# Reading an Interface: Nanobody Substitutions Against a Bacterial Amidase

The target is N-acetylmuramoyl-L-alanine amidase from Clostridium massiliamazoniense; enzymes of this family cut the bond between sugar and peptide in bacterial cell walls. The sequence used here may be one domain of the protein.

Target sequence: MVITGDAGHALVGAVGARGNGLKEEVEARKVLKRLGEMLIEHGHQFKDCKCDNEYNKDKQLERIVTEANKYKADLFLSIHLNSYKNSEANGVETFSLSTSGKGNEYAKNIQNELVKTIGWTNRGKKEANFYVLRKTSAPAVLVELGFITNKSDMNKFDVEKIAKAIFKAITGTNYIESKPSAQTPTTNKNNIYRIFVDGDQQGTAYADHKNILGMVEAALKNNVGIIEIKQK

The site is mixed. Strands supply charged residues (E93, K125, K126, E127, E144) beside the aromatic F95. Loops add polar N82, S83, N122 and N129, positively charged R123, and aromatic Y84, F130 and F147. Helices contribute K57, D58, L61, Y131 and R134. A binder therefore meets charges of both signs with greasy patches between them.

The binder is a nanobody, a single antibody domain that reaches its target mainly through three loops, CDR1 to CDR3. Its residues are numbered sequentially along the chain shown, not by an antibody scheme.

Starting nanobody sequence: EVQLVESGGGLVQPGGSLRLSCTTSTSLSSLISVGWYRQAPGKQRELVASITSSGSTNYADSMKGRFTISRDNARNTVFLEMNNLTTEDTAVYYCNAEKRKEWWGKEFYWGQGTQVTVSS

In silico complex, binder last:
């Protein structure tokens, strides 16, 4: 898939909401970055369209949309956190432009997966005529990852879990991470190989050909689909 | 600014029914959603139900099957039908509206609340 993404607001200038010692633009960027990494590791394309330095809110949104529209993306995703002066406001919500099309389907899937895995209050999937939803050419979703002003919501805010949930909602598959090596028998200057079975790294990184061959033999004895040997 | 006026609260016996009304000062179609929250003494305010401008409904799991949210666009009014009430439903019920603020933001508006008391 080709995914374009935005983390709401600027780091400098038109900044986001504040609450519980957190900054919206910072927390949203953590999620977007981690999601982007997951997508790339699983063979998808990710295009970061966020605008870090802009004082004019309208110009910021226009720059985001202009960047996103350079690509024929399958989905545009905007990551935000909600806020309200009453700290009791809580929950997750997602937005699409309308009640039809792929944007609506993605927004529903993202909403459902976040409620299921993070456990935020379900505010529902909604429709809104936000600029980034209206002006991006791809199917588009805006996600409000709980209320930054709500302590309980922020106690549940886990970048890795949120990114995995969104990844599953948009790709239909679970994220499978590479496991780091606990056994590195040689210096970092040697040719070191990683072995993957059906996308899962097996054991550690190896320089010894006997260990590599033993790992391959063990994998072949199990009914596996794909074995990959990648030089580090 | 959006003004919200609740009505229909009152005293009802266990097993009874009430219908709450929330009249908005603006067209319901101009709002992202209108919903009901409740707050019992000593508890946090919790979502009960909401309805979007497109008519999509959302219910808290504990309210499912007993409460029904609906809307009348001509009267700018959202209704909450509450059935099979128990003493646990005793609370102040607040209307809430979510509105797009310009093209990039949102605002939330609250009514003053209406008391619902379920008591023999």

The structures are models, and every effect on binding is a computed judgment, taken from how a structure prediction model rates the interface, not a measurement. Each mutant is compared with the parent sequence, meaning the best design so far.

## 1. G105->Y

What happens when G105, a CDR3 residue with no side chain, becomes a large aromatic tyrosine? Predicted affinity is about unchanged, so the parent sequence keeps G105. The glycine only grazes the target's F130, whereas Y105 reaches H9 and K57 and hydrogen-bonds to K57. Meanwhile, the binder's W103 loses its contacts with Y131, and W104 no longer touches K57. The new contacts may simply offset the lost ones.

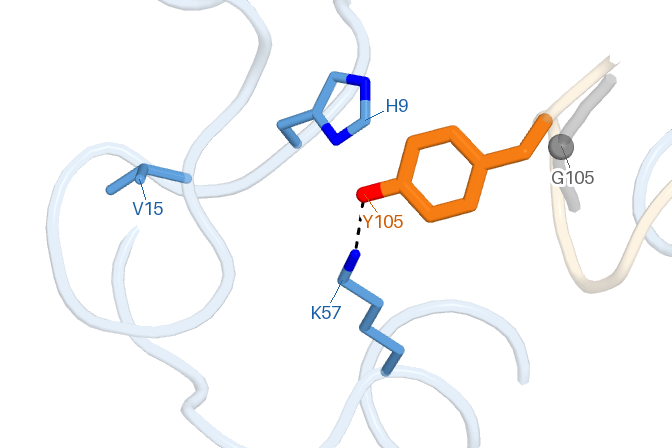
G105->Y in close-up, with the old side chain gray, the new one orange and the target's H9, V15 and K57 blue. Throughout, dashed lines are the polar contacts of just the one model drawn; some don't hold up in repeat predictions, and the text doesn't count them.

## 2. S33->Q

Can S33 in CDR1 be exchanged for the longer, still polar glutamine? This mutant ranks worse than the parent sequence, and S33 stays. Both side chains rest against the target's K126, so the listed contacts do not explain the drop. The extra length of glutamine may be harder to accommodate here.

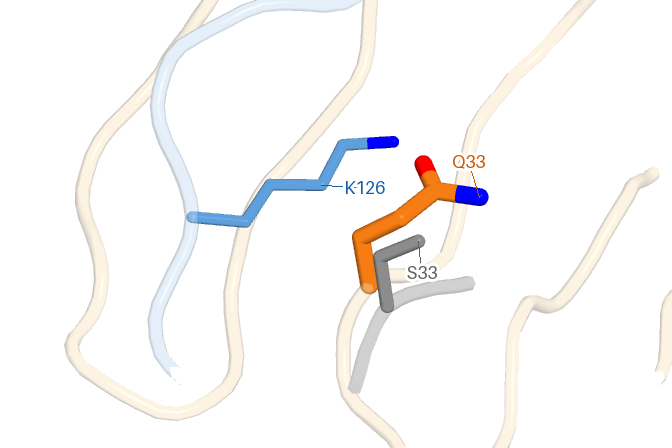
S33->Q in close-up, beside the target's K126.

## 3. F108->Y

F108 lies in CDR3. Does adding a hydroxyl group, by way of tyrosine, change anything? The mutant ranks level with the parent sequence, which keeps F108. Phenylalanine sits against the target's Y84 and F147; Y108 keeps Y84, gives up F147 and gains a hydrogen bond to N82. Elsewhere, the binder's E98 loses its salt bridge with R123, and W110 loses its contact with Y84. One new polar contact seems to be balanced by these losses.

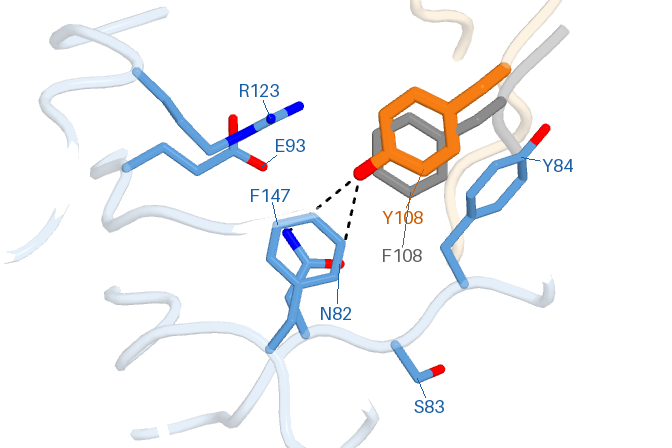
F108->Y in close-up, with the target's N82, S83, Y84, E93, R123 and F147.

## 4. S50->D

What does a negative charge do at S50, in CDR2, close to the target's positively charged R123 and K126? There is no clear change in predicted affinity, and S50 is retained. The serine makes only slight contact with R123, while D50 forms a salt bridge with K126. That sounds like a gain, but the binder's E98 already pairs with K126 in the parent sequence, so a second acid may add little.

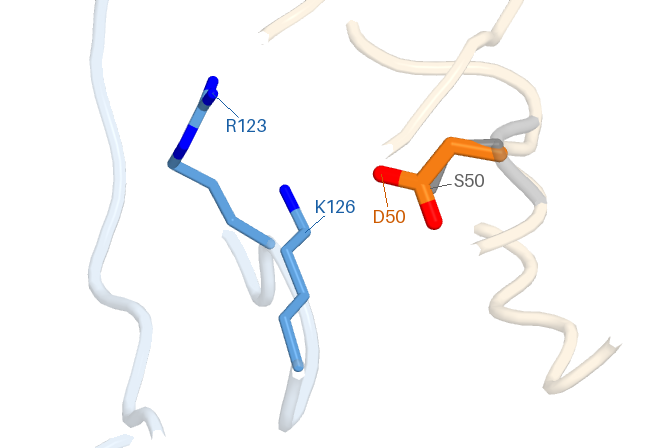
S50->D in close-up, with the target's R123 and K126.

## 5. R100->Q

R100 sits in CDR3. What if its positive charge is replaced by glutamine's neutral amide? The substitution is predicted to stabilize the complex, and Q100 is carried forward in the new parent sequence. R100 lies against the target's N129 and F130. Q100 keeps both contacts and adds a hydrogen bond to the backbone of N129, while the binder's W103 also gains contact with L61. An uncharged polar side chain may simply suit this spot better than a full charge.

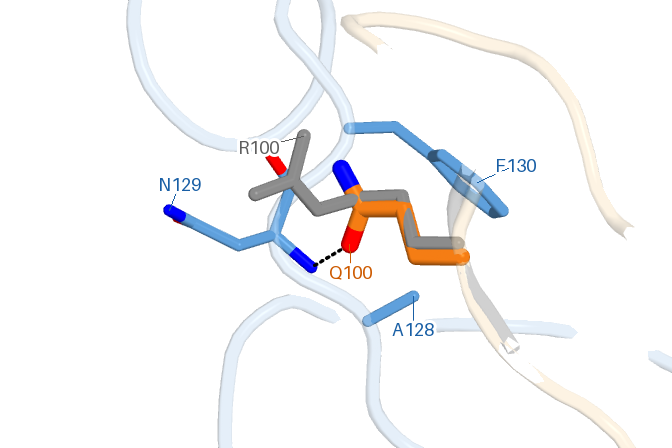
R100->Q in close-up, with the target's A128, N129 and F130.

## 6. W103->L

Does W103, a CDR3 residue, need its broad aromatic ring, or will the smaller leucine do? The mutant ranks about equal to the parent sequence, so W103 remains for now. The tryptophan touches the target's D58, L61 and Y131; L103 keeps only Y131, along with the backbone-to-backbone hydrogen bond there. The binder's N58 also gains a hydrogen bond to N122. Leucine, still hydrophobic, appears to be an adequate stand-in.

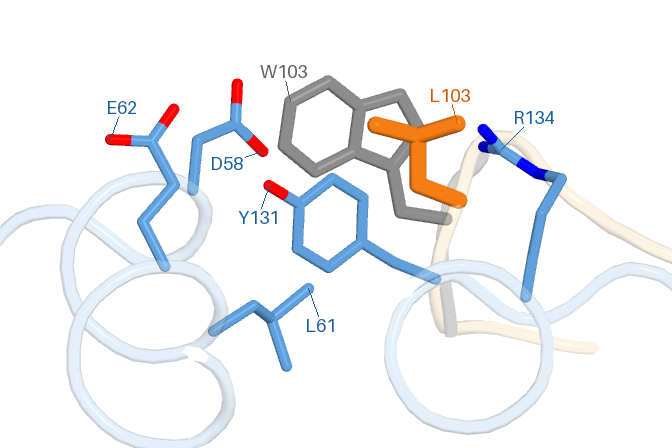
W103->L in close-up, with the target's D58, L61, E62, Y131 and R134.

## 7. S33->W/Q100->T/K106->V

How does the complex respond when CDR1 gains a bulky tryptophan while two CDR3 residues, Q100 and K106, become the smaller T and V? Predicted affinity is far lower, and all three substitutions are dropped. W33 keeps contact with the target's K126 and adds R123. T100 loses the hydrogen bond to the backbone of N129. V106 keeps F95 but loses F130, the hydrogen bond to N82 and the salt bridge with E144. An uncharged valine cannot pair with that glutamate, a likely part of the cost, though the three effects cannot be separated.

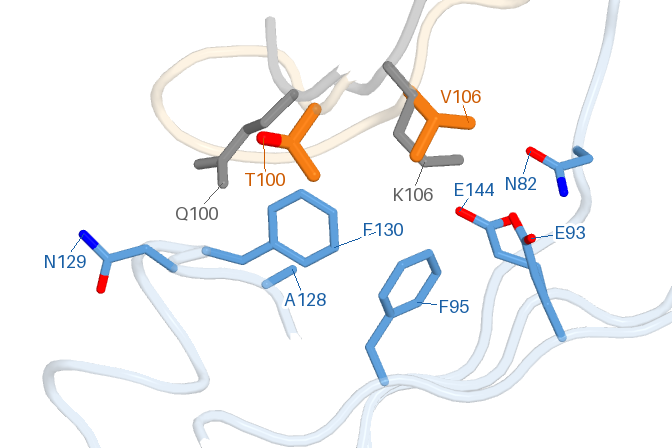
K106->V and Q100->T in close-up, with the target's N82, E93, F95, A128, N129, F130 and E144.

## 8. I32->L/N58->H/G105->P

What if CDR1, CDR2 and CDR3 each change once, with I32 becoming leucine, N58 histidine and G105 proline? This mutant ranks worse, and the parent sequence stands. L32 loses the target's K126 but keeps F95 and A128. H58 retains the hydrogen bond to the backbone of N122 and touches more of its surroundings, R123 and G124 included. P105 makes only marginal contact. The whole binding pose also shifts, and Q100 loses its hydrogen bond to the backbone of N129, so no single substitution can be blamed.

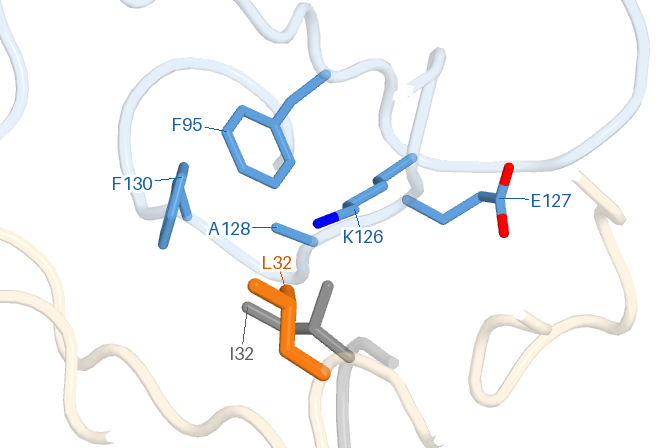
I32->L in close-up, with the target's F95, K126, E127, A128 and F130.

## 9. I32->V/T52->Q/F108->D

Here I32 is trimmed to valine, T52 in CDR2 is lengthened to glutamine, and F108 is swapped for a charged aspartate. Does the trio help? It is predicted to destabilize the complex strongly, and none of it is kept. V32 loses the target's F95 and A128. Q52 gains hydrogen bonds to the backbone of K125 and E127. D108 gains a salt bridge with R123 but loses F147, and the binder's K106 loses its salt bridge with E144. Less hydrophobic contact is a plausible reason, but the shares are unknown.

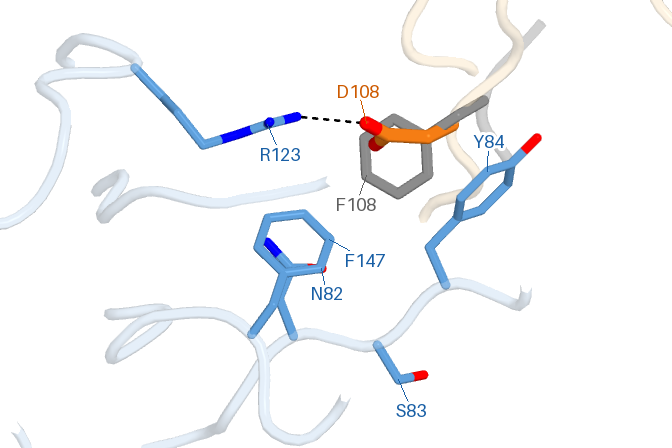
F108->D in close-up, with the target's N82, S83, Y84, R123 and F147.

## 10. G105->S

Is a small polar serine any different from glycine at position 105 in CDR3? Hardly: the mutant ranks about the same, and G105 stays in the parent sequence. Both residues make only marginal contact with the target's F130. Nearby, the binder's K106 shifts its contact from F130 towards E144. A residue this small and this peripheral may have little to change.

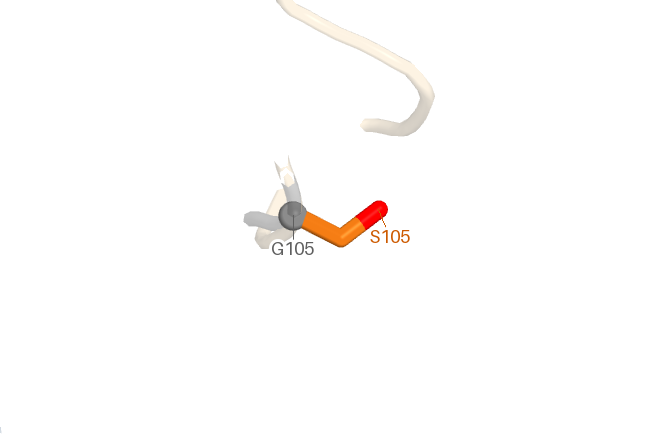
G105->S in close-up; no target residue is close enough to be drawn.

## 11. I32->V/S33->G/N58->M

What follows when two neighbors in CDR1 shrink, to valine and glycine, and N58 in CDR2 becomes the hydrophobic methionine? Predicted affinity decreases sharply, and the parent sequence is unchanged. V32 again keeps only the target's K126, and G33 has no steady contact. M58 rests against N122 and R123 but loses the hydrogen bond to the backbone of N122, which its side chain cannot replace. Contact is lost at all three positions, with no way to apportion the damage.

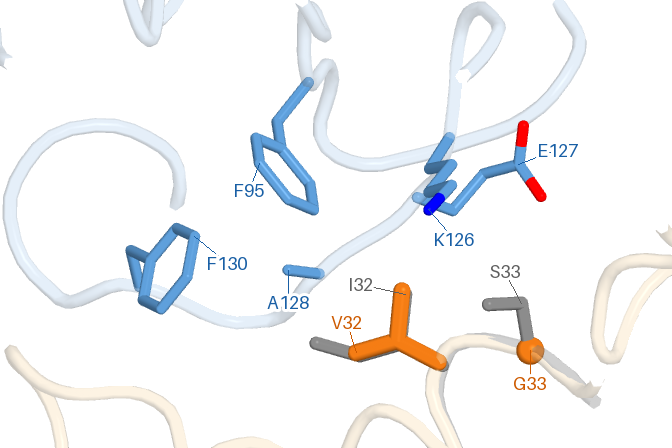
I32->V and S33->G in close-up, with the target's F95, K126, E127, A128 and F130.

## 12. S33->N

Asparagine has the same amide group as glutamine on a shorter side chain. How does it fare at S33 in CDR1? It ranks about the same as serine, and S33 is kept. N33 still lies against the target's K126, and the binder's N58 gains a hydrogen bond to the backbone of R123. Beside the earlier glutamine result, this suggests that length matters more than the amide itself.

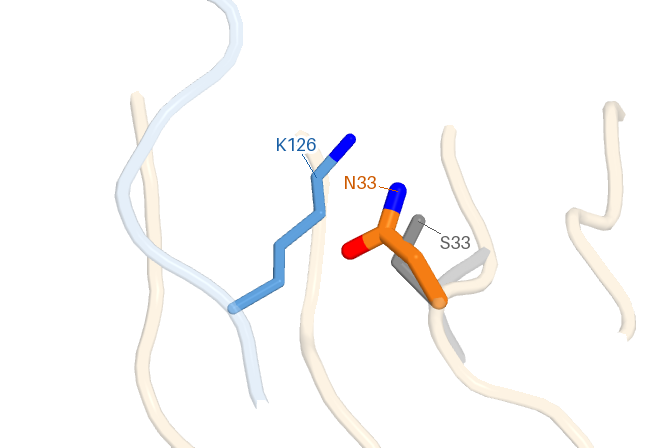
S33->N in close-up, beside the target's K126.

## 13. S54->Q/W103->L/G105->S

Now S54 in CDR2 becomes the longer glutamine, while W103->L and G105->S return together in CDR3. What does the combination do? It ranks better, and all three substitutions enter the parent sequence. S54 hydrogen-bonds to the target's E127; Q54 instead rests against E127 and hydrogen-bonds to the backbone of L97 and T99. L103 keeps L61 and Y131, and S105 remains marginal. The binder's S56 also gains a hydrogen bond to E127. Since the two CDR3 substitutions are each neutral alone, the longer reach of Q54 is a reasonable suspect, but no mutant tests it by itself.

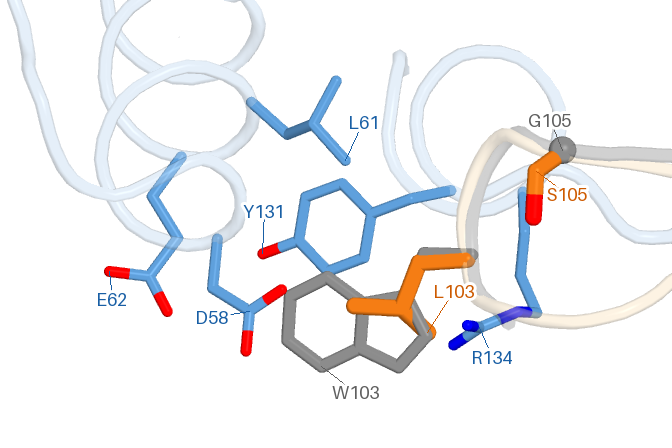
W103->L and G105->S in close-up, with the target's D58, L61, E62, Y131 and R134.

## 14. I32->L

Isoleucine and leucine have the same atoms, branched differently. Does the difference matter at I32 in CDR1? The mutant ranks worse, and I32 stays. The isoleucine touches the target's F95, K126 and A128, but L32 keeps only A128. Since this is the only substitution, the drop belongs to it: side-chain shape, not just greasiness, seems to count.

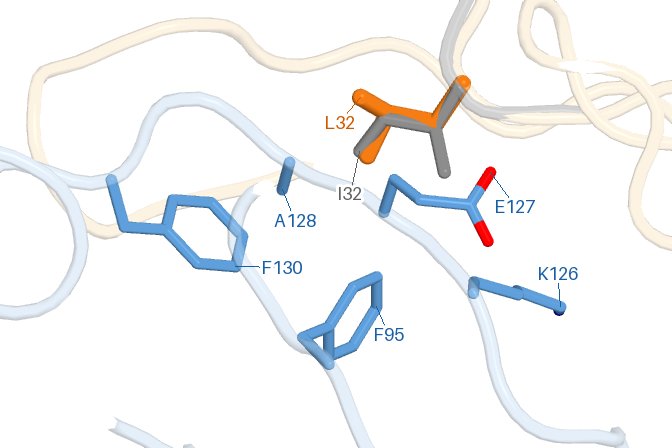
I32->L in close-up, with the target's F95, K126, E127, A128 and F130.

## 15. N58->G/L103->F/K106->N

What if N58 in CDR2 loses its side chain, while in CDR3 L103 becomes aromatic and K106 becomes a shorter, neutral asparagine? Predicted affinity is far lower, and the parent sequence holds. G58 has no steady contact, so the hydrogen bonds to the target's N122 and R123 vanish. F103 keeps Y131 but loses L61. N106 makes only faint contacts and has no charge to pair with E144. The lost polar and charged contacts probably matter, though their shares are unresolved.

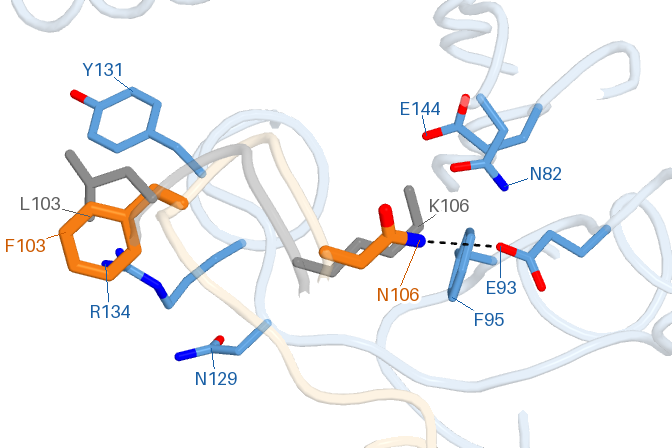
L103->F and K106->N in close-up, with the target's N82, E93, F95, N129, Y131, R134 and E144.

## 16. I32->R/S105->I/F108->G

Can the site take a positive charge at I32 in CDR1, together with isoleucine at S105 and glycine at F108 in CDR3? The mutant ranks far lower, and none of these substitutions is adopted. The model does not place the three residues reliably, so there are no new contacts to interpret. Arginine would bring a positive charge near the target's K126, and glycine removes an aromatic ring; either could hurt.

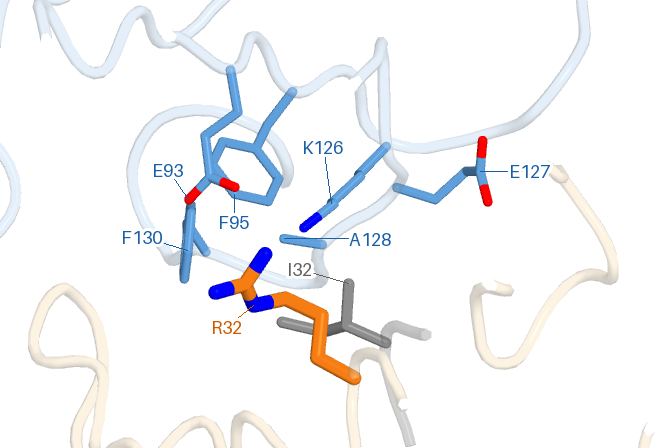
I32->R in close-up, with the target's E93, F95, K126, E127, A128 and F130.

## The best design

The overall best is the parent sequence from mutant 13, which carries S54->Q/R100->Q/W103->L/G105->S relative to the start. It ranks far better than the starting nanobody, and its modelled interface is confident.

Final nanobody sequence: EVQLVESGGGLVQPGGSLRLSCTTSTSLSSLISVGWYRQAPGKQRELVASITSQGSTNYADSMKGRFTISRDNARNTVFLEMNNLTTEDTAVYYCNAEKQKELWSKEFYWGQGTQVTVSS

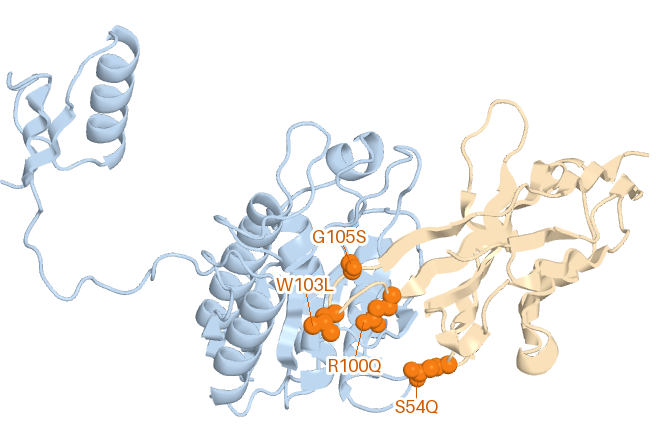
The whole final complex, with the target pale blue, the binder pale orange and the side chains that differ from the start shown as orange spheres.

## What this target wants from a binder

The predictions favor isoleucine at 32, set against the target's F95, K126 and A128. Leucine alone ranks worse, while valine and arginine appear only in mutants that rank far worse. At 33 they favor a small polar residue: serine and asparagine are level, and glutamine is worse.

At 100, neutral glutamine is favored over arginine beside N129 and F130. At 54, glutamine looks promising for reaching the backbone of L97 and T99, but it is tested only in combination. Position 103 accepts tryptophan or leucine against Y131. Position 105 tolerates glycine, serine or tyrosine, so it offers little leverage.

Three more positions seem worth protecting, on less certain evidence because their losses come in combinations: N58 for its hydrogen bonds around N122, K106 for its salt bridge with E144, and an aromatic residue at 108 against Y84, where phenylalanine and tyrosine are level.

What the predictions disfavor is removing several of these contacts at once. They also warn that a new contact is not automatically a gain: S50->D adds a salt bridge and changes nothing.